A tryptophan near the start of a helix was the most distinctive residue of this site on a dodecin domain-containing protein from Halobacteria. From there the site ran along the helix and across the neighboring strands. All structures and binding effects described here were inferred by computation, and none was observed in an experiment.

Target sequence: MTVHKEVTITATSPESWEEAALSAVERTESSVEHIQWAVVQDQSIQLGSPEEPQFRTKVKIGFEVEE

Starting minibinder, 86 residues: SALDELKALFQKILRVVKGHKEAEEQLKLFFKKVFKYAKKNIDSPEAMTKAHMALVTFLLTYIGYEKNGGKRPMIVTFEGETFIVM

Predicted structure:
């Protein structure tokens, strides 16, 4: 029997929503072992800071946990 | 246009999966379904965003599948249809 944990991570990119999504996954890989799935939850535009609009992608990332 | 953006994203993903025969086949089937949905709902910004998000999810799922050496099937769904890469 396998137990999973999910985290929701938001990242931005000046280039595209897919680049923001990749950044979110890459950043999460540095903190957790063996990501099992990643699902795009939201795509939006971040305004106000920095001055140029940024692509903002929210990703739900699932990974296995052990007791 | 929004449809052209979907096509461009598809081509980017196709380059990523190139060399994995089954993933290429499933990507093409997945894109066909996503693109048909987008065309049917061309006047809906929400539907166009949904289509784009589906393609990005396919990309992320494939990258995870490849990095795990294909030990577990890759599974994605869209509009009630399931696409599997063993």
């Amino acid at each position: 029997m396998t137990v999973h944990k999910e985290v929701t991570i938001t990242a931005t990119s000046p280039e595209s929503w897919e680049e923001a999504a990749l950044s979110a996954v890459e950043r999460t890989e540095s903190s957790v072992e063996h990501i099992q799935w990643a699902v795009v939850q939201d795509q939006s535009i971040q305004l106000g800071s920095p001055e140029e609009p940024q692509f903002r992608t929210k990703v739900k990332i699932g990974f296995e946990v052990e007791e | 246009s929004a449809l052209d953006e979907l096509k461009a994203l598809f081509q980017k993903i196709l380059r990523v999966v190139k060399g994995h025969k089954e993933a290429e086949e499933q990507l093409k089937l997945f894109f066909k379904k996503v693109f048909k949905y987008a065309k049917k709902n061309i006047d809906s910004p929400e539907a166009m965003t949904k289509a784009h998000m589906a393609l990005v999810t396919f990309l992320l799922t494939y990258i995870g599948y490849e990095k795990n050496g294909g030990k577990r099937p890759m599974i994605v769904t869209f509009e009630g249809e399931t696409f599997i890469v063993m």

The binder made most of its contacts through helix 3, with additions from helix 1 and a loop. Each candidate carried one replacement in the binder and was compared with the running best.

## Candidate 1: position 49

T to M at position 49 was computed to be strongly favorable and was carried forward. The threonine, on helix 3, had made no stable contact, whereas methionine lay against target W17 and Q43. Its longer, flexible side chain probably spanned a gap that threonine could not.

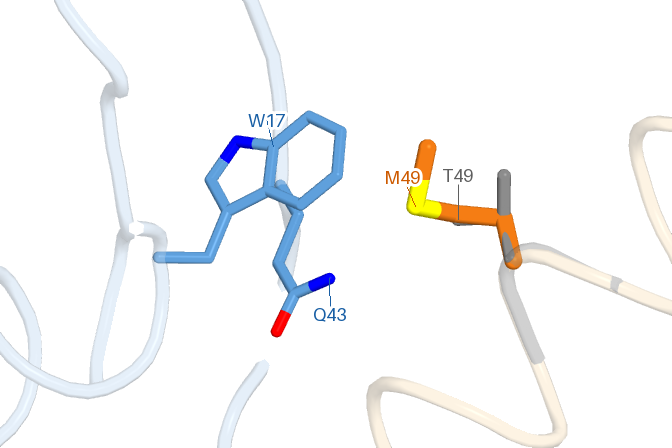
T to M at position 49, with the old side chain in gray, the new one in orange, and target W17 and Q43 in blue. Each close-up shows one of several predicted models, with close polar atoms joined by dashes; the text counts only contacts that most of the models share.

## Candidate 2: position 49

M to Y at the same position was predicted to be highly deleterious, so methionine stayed. The binder could no longer be placed reliably on the target, leaving no new contacts to inspect. A rigid ring may have fitted poorly where methionine could bend around target W17 and Q43.

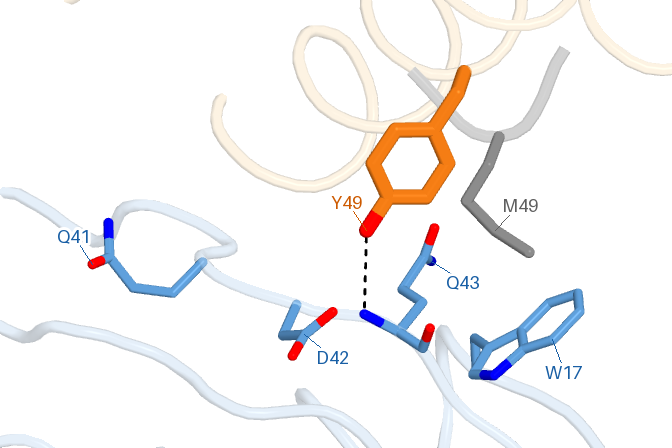
M to Y at position 49, beside target W17, Q41, D42 and Q43.

## Candidate 3: position 56

With V to M at position 56, the effect was computed to be very unfavorable. Valine had nestled against target E18 and V40 from the middle of helix 3, and the variant gave no trustworthy bound structure. Since both side chains are hydrophobic, size or shape was the likelier problem.

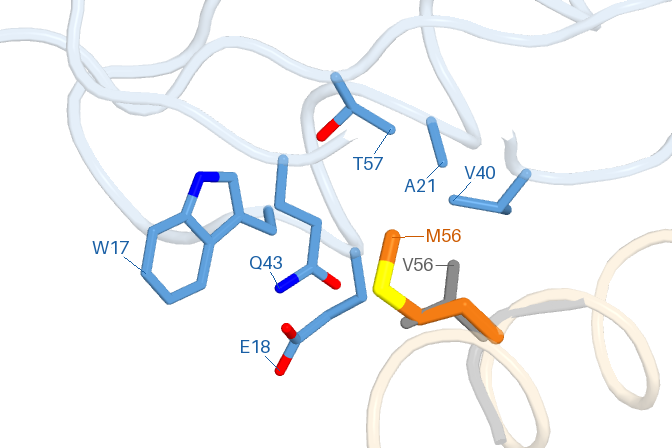
V to M at position 56, among target W17, E18, A21, V40 and Q43.

## Candidate 4: position 60

L to F at position 60 was predicted to be severely deleterious. This helix 3 leucine had touched A21, L22 and V25 on the target's helix, along with A38 and V59 on its strands. With phenylalanine the binding arrangement became uncertain, suggesting that this hydrophobic pocket had little room for an aromatic ring.

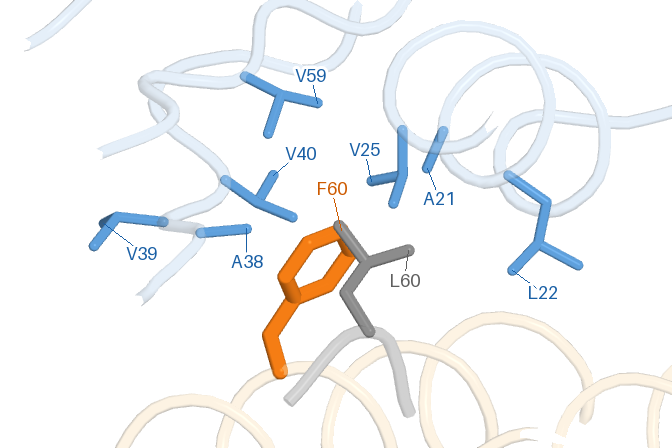
L to F at position 60, surrounded by target A21, L22, V25, A38 and V59.

## Candidate 5: position 56

V to K at position 56 was computed to be strongly unfavorable. Although valine had contacted the acidic target E18 as well as V40, lysine produced no dependable complex. Any attraction to E18 presumably failed to offset the cost of putting a long, charged side chain in a snug space.

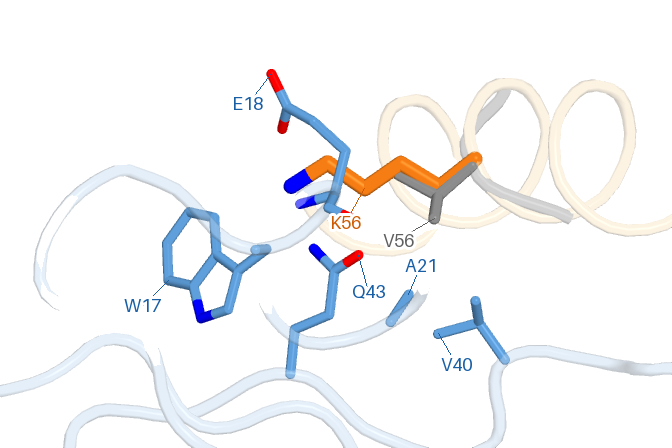
V to K at position 56, overlaid on the earlier design's pose near target W17, E18, A21, V40 and Q43.

## Candidate 6: position 72

Changing R to Y at position 72 was predicted to be deleterious. From its loop, arginine had formed a hydrogen bond with target Q36 and a salt bridge with target E64. Tyrosine only grazed Q36 and had no positive charge to offer E64, so the loss of these polar links plausibly explained the setback.

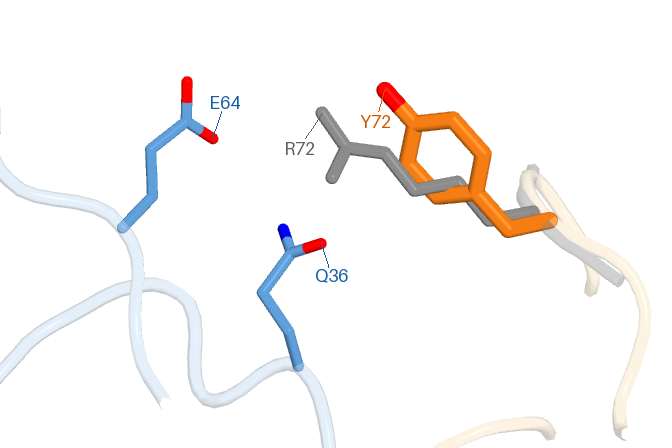
R to Y at position 72, with target Q36 and E64.

## Candidate 7: position 53

M to S at position 53 was computed to be unfavorable by a wide margin. Methionine had stretched from helix 3 across target strand residues V40, Q41, D42 and Q43, while serine reached only V40 and Q43. The small polar side chain probably left too much of the strand uncovered.

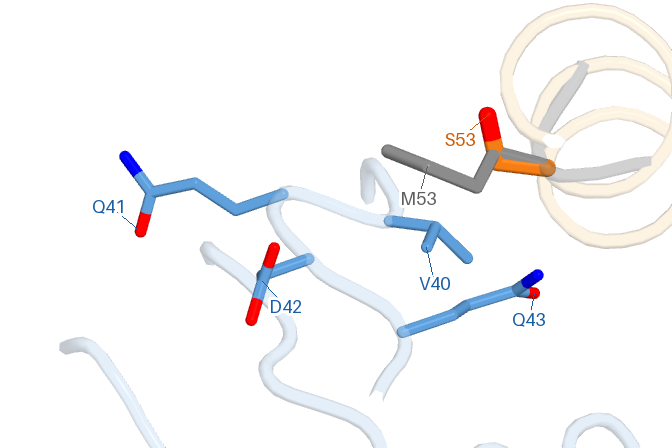
M to S at position 53, against target V40, Q41, D42 and Q43.

## Candidate 8: position 63

I to H at position 63, predicted to be beneficial, joined M49 in the running best. Isoleucine had merely brushed target L22. Histidine rested against it and hydrogen-bonded to target E29, and binder L59, a turn away on helix 3, also came into contact with L22. A polar ring seemed to suit this boundary between hydrophobic and acidic surface.

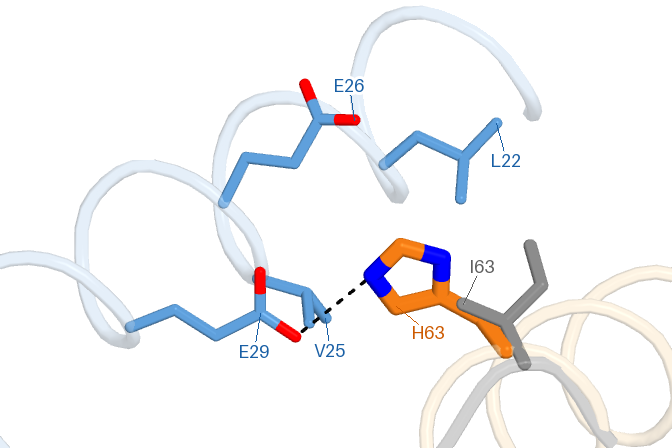
I to H at position 63, facing target L22, V25, E26 and E29.

## Candidate 9: position 9

L to S at position 9 was computed to be unfavorable. Leucine, on helix 1, had leaned on target E18, and serine hydrogen-bonded to it instead. E18 also gained a hydrogen bond from binder H52 and a contact from binder L59, while binder R72 lost its salt bridge to target E64. The additions apparently did not repay the losses, perhaps because exposed hydrogen bonds compete with water.

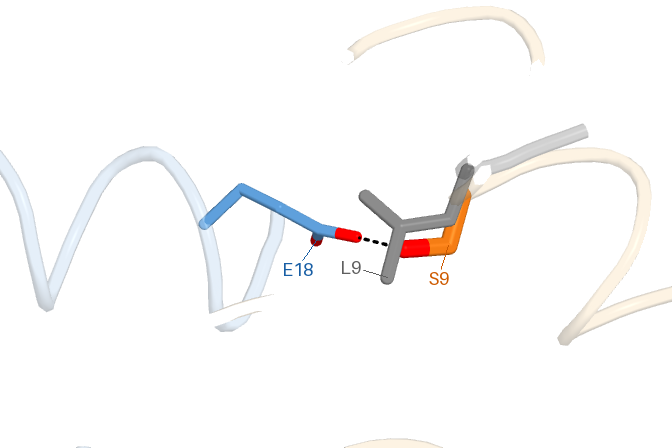
L to S at position 9, next to target E18.

## Candidate 10: position 49

M to K at position 49 was predicted to be neutral, and the running best kept methionine. Lysine gave up the contact with target W17, but it still lay along target Q43, hydrogen-bonded to that residue's backbone and formed a salt bridge with target D42. The trade looked about even, suggesting that reach and flexibility mattered more here than hydrophobicity.

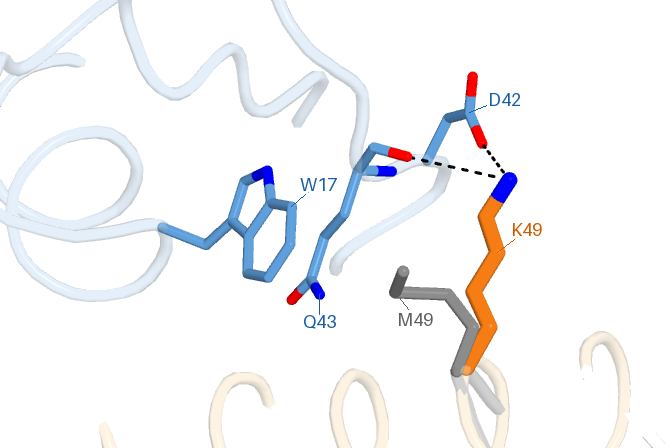
M to K at position 49, near target W17, D42 and Q43.

## Candidate 11: position 56

For V to Q at position 56, the result was computed to be highly unfavorable. Glutamine retained valine's contacts with target E18 and V40, touched W17 and hydrogen-bonded to Q43, but binder M49 lost its hold on W17. Together with the methionine and lysine results, this pointed to a space that disfavored longer side chains, whether nonpolar, charged or polar.

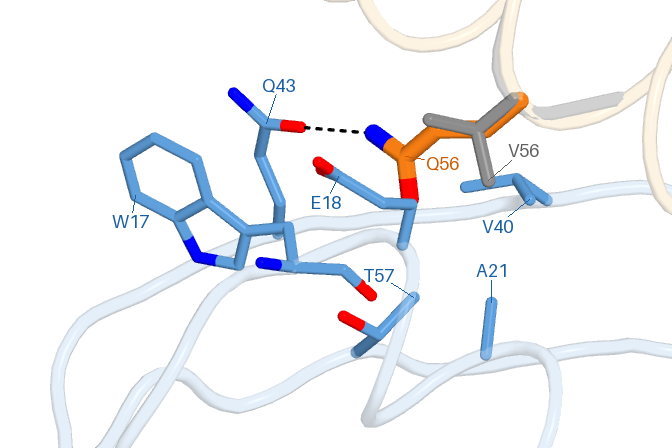
V to Q at position 56, with target W17, E18, A21, V40 and Q43.

## Candidate 12: position 59

L to F at position 59 was predicted to be essentially neutral and was not adopted. Leucine had contacted target L22 from helix 3, and phenylalanine reached both L22 and E18. Binder L60 lost its own contact with L22, however, so the ring may simply have redistributed the packing.

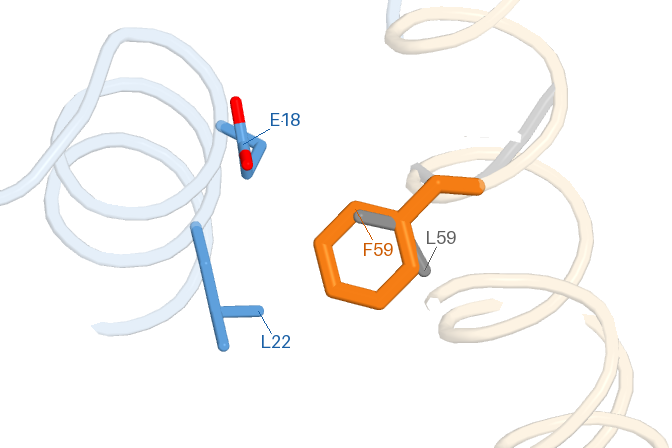
L to F at binder position 59, beside target E18 and L22.

## Candidate 13: position 57

T to W at position 57 was computed to be very unfavorable. In the running best, this helix 3 threonine touched target V39 and hydrogen-bonded to the backbone of target V40. No convincing bound arrangement emerged with tryptophan, which was probably too bulky to sit so close to the strand.

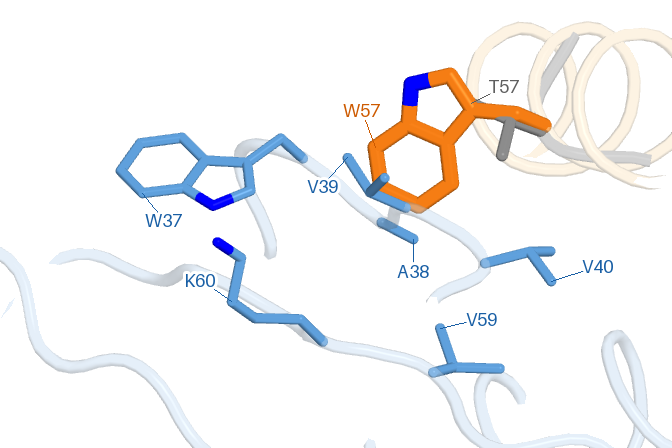
T to W at binder position 57, superimposed on the earlier design's pose near target W37, A38, V39 and V40.

## Candidate 14: position 9

The replacement of L to N at position 9 was predicted to be strongly deleterious. Leucine had rested against target E18, and with asparagine the binder's placement was unreliable. As with serine, a polar residue seemed a poor substitute for hydrophobic bulk, though the contacts did not explain why asparagine cost more.

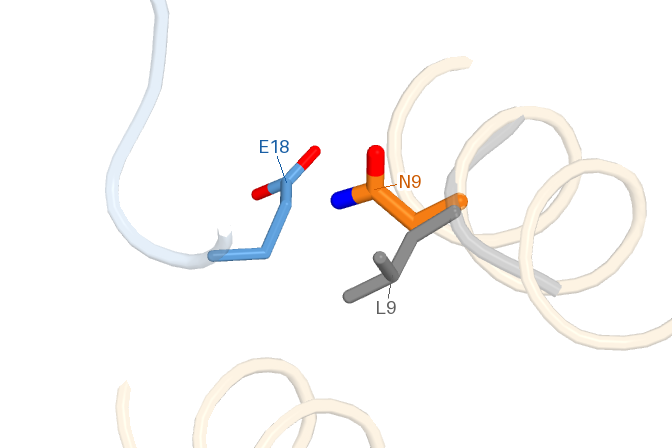
L to N at position 9, laid over the earlier design's pose beside target E18.

## Candidate 15: position 64

G to I at position 64 was computed to be favorable and entered the running best alongside M49 and H63. Glycine had made no consistent contact, whereas isoleucine met target I35, Q36, W37 and A38. It likely filled vacant space and extended the packing of helix 3 along the strand.

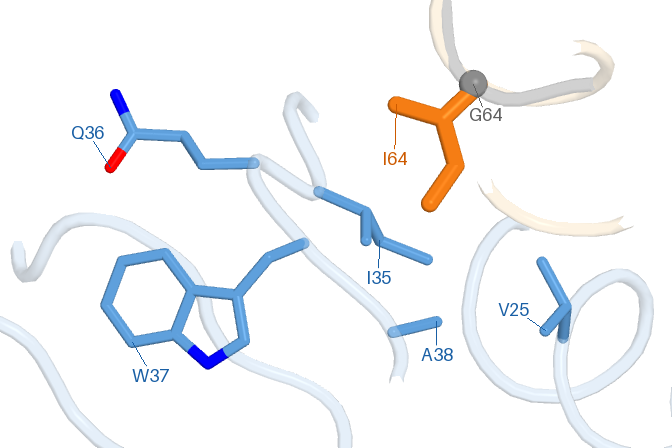
G to I at position 64, among target V25, I35, Q36, W37 and A38.

## Candidate 16: position 57

T to D at position 57 was predicted to be neutral, so threonine remained. Aspartate preserved the hydrogen bond to the backbone of target V40 and also lay against V39 and V40. Elsewhere, binder H63 added packing with target E29, while binder M53 lost touch with target D42. Given the tryptophan result, a compact hydrogen-bonding group appeared to be what counted.

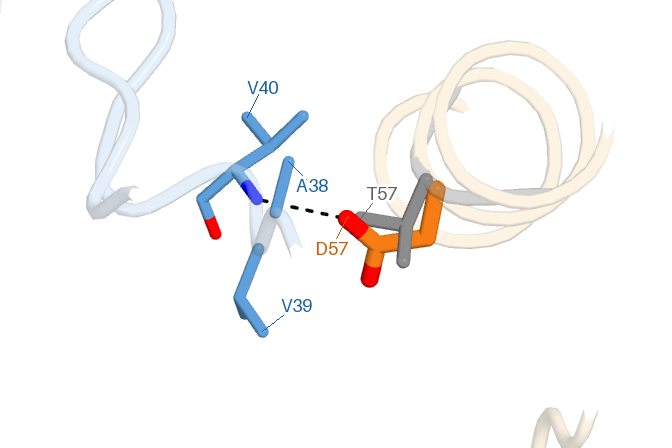
T to D at binder position 57, alongside target A38, V39 and V40.

## The overall best

Candidate 15 was the best design, combining T to M at position 49, I to H at position 63 and G to I at position 64. Together these replacements were computed to be strongly favorable relative to the start, and the interface was predicted with confidence.

Final sequence: SALDELKALFQKILRVVKGHKEAEEQLKLFFKKVFKYAKKNIDSPEAMMKAHMALVTFLLTYHIYEKNGGKRPMIVTFEGETFIVM

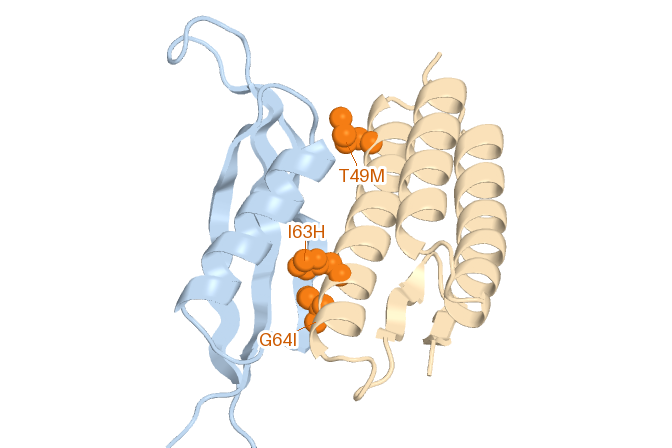
The whole final complex, with the target in pale blue, the binder in pale orange and the side chains that differ from the start as orange spheres.

## What the predictions favored

The predictions favored a binder helix fitted closely against the target's helix and strands. At its center, binder V56 met target E18 and V40, L60 filled the hydrophobic pocket, and M53 covered the strand from V40 to Q43. Binder position 57 suited a small residue, threonine or aspartate, that could hydrogen-bond to the target's V40 backbone.

Around that center, the preferred binder residues were a long, flexible methionine or lysine at 49 to reach target Q43, histidine at 63 between target L22 and E29, and hydrophobic isoleucine at 64 against target I35 through A38. Leucine was favored at 9 and arginine over tyrosine at 72, although that arginine retained only a contact with target Q36 in the final model. Binder position 59 accepted leucine or phenylalanine.

The replacements to avoid, by these predictions, were longer side chains at 56, large aromatic rings at 49, 57 and 60, and small polar residues at 9 and 53. Extra contacts alone did not ensure better predicted binding, since the gains all came at positions that had previously made little or no contact with the target.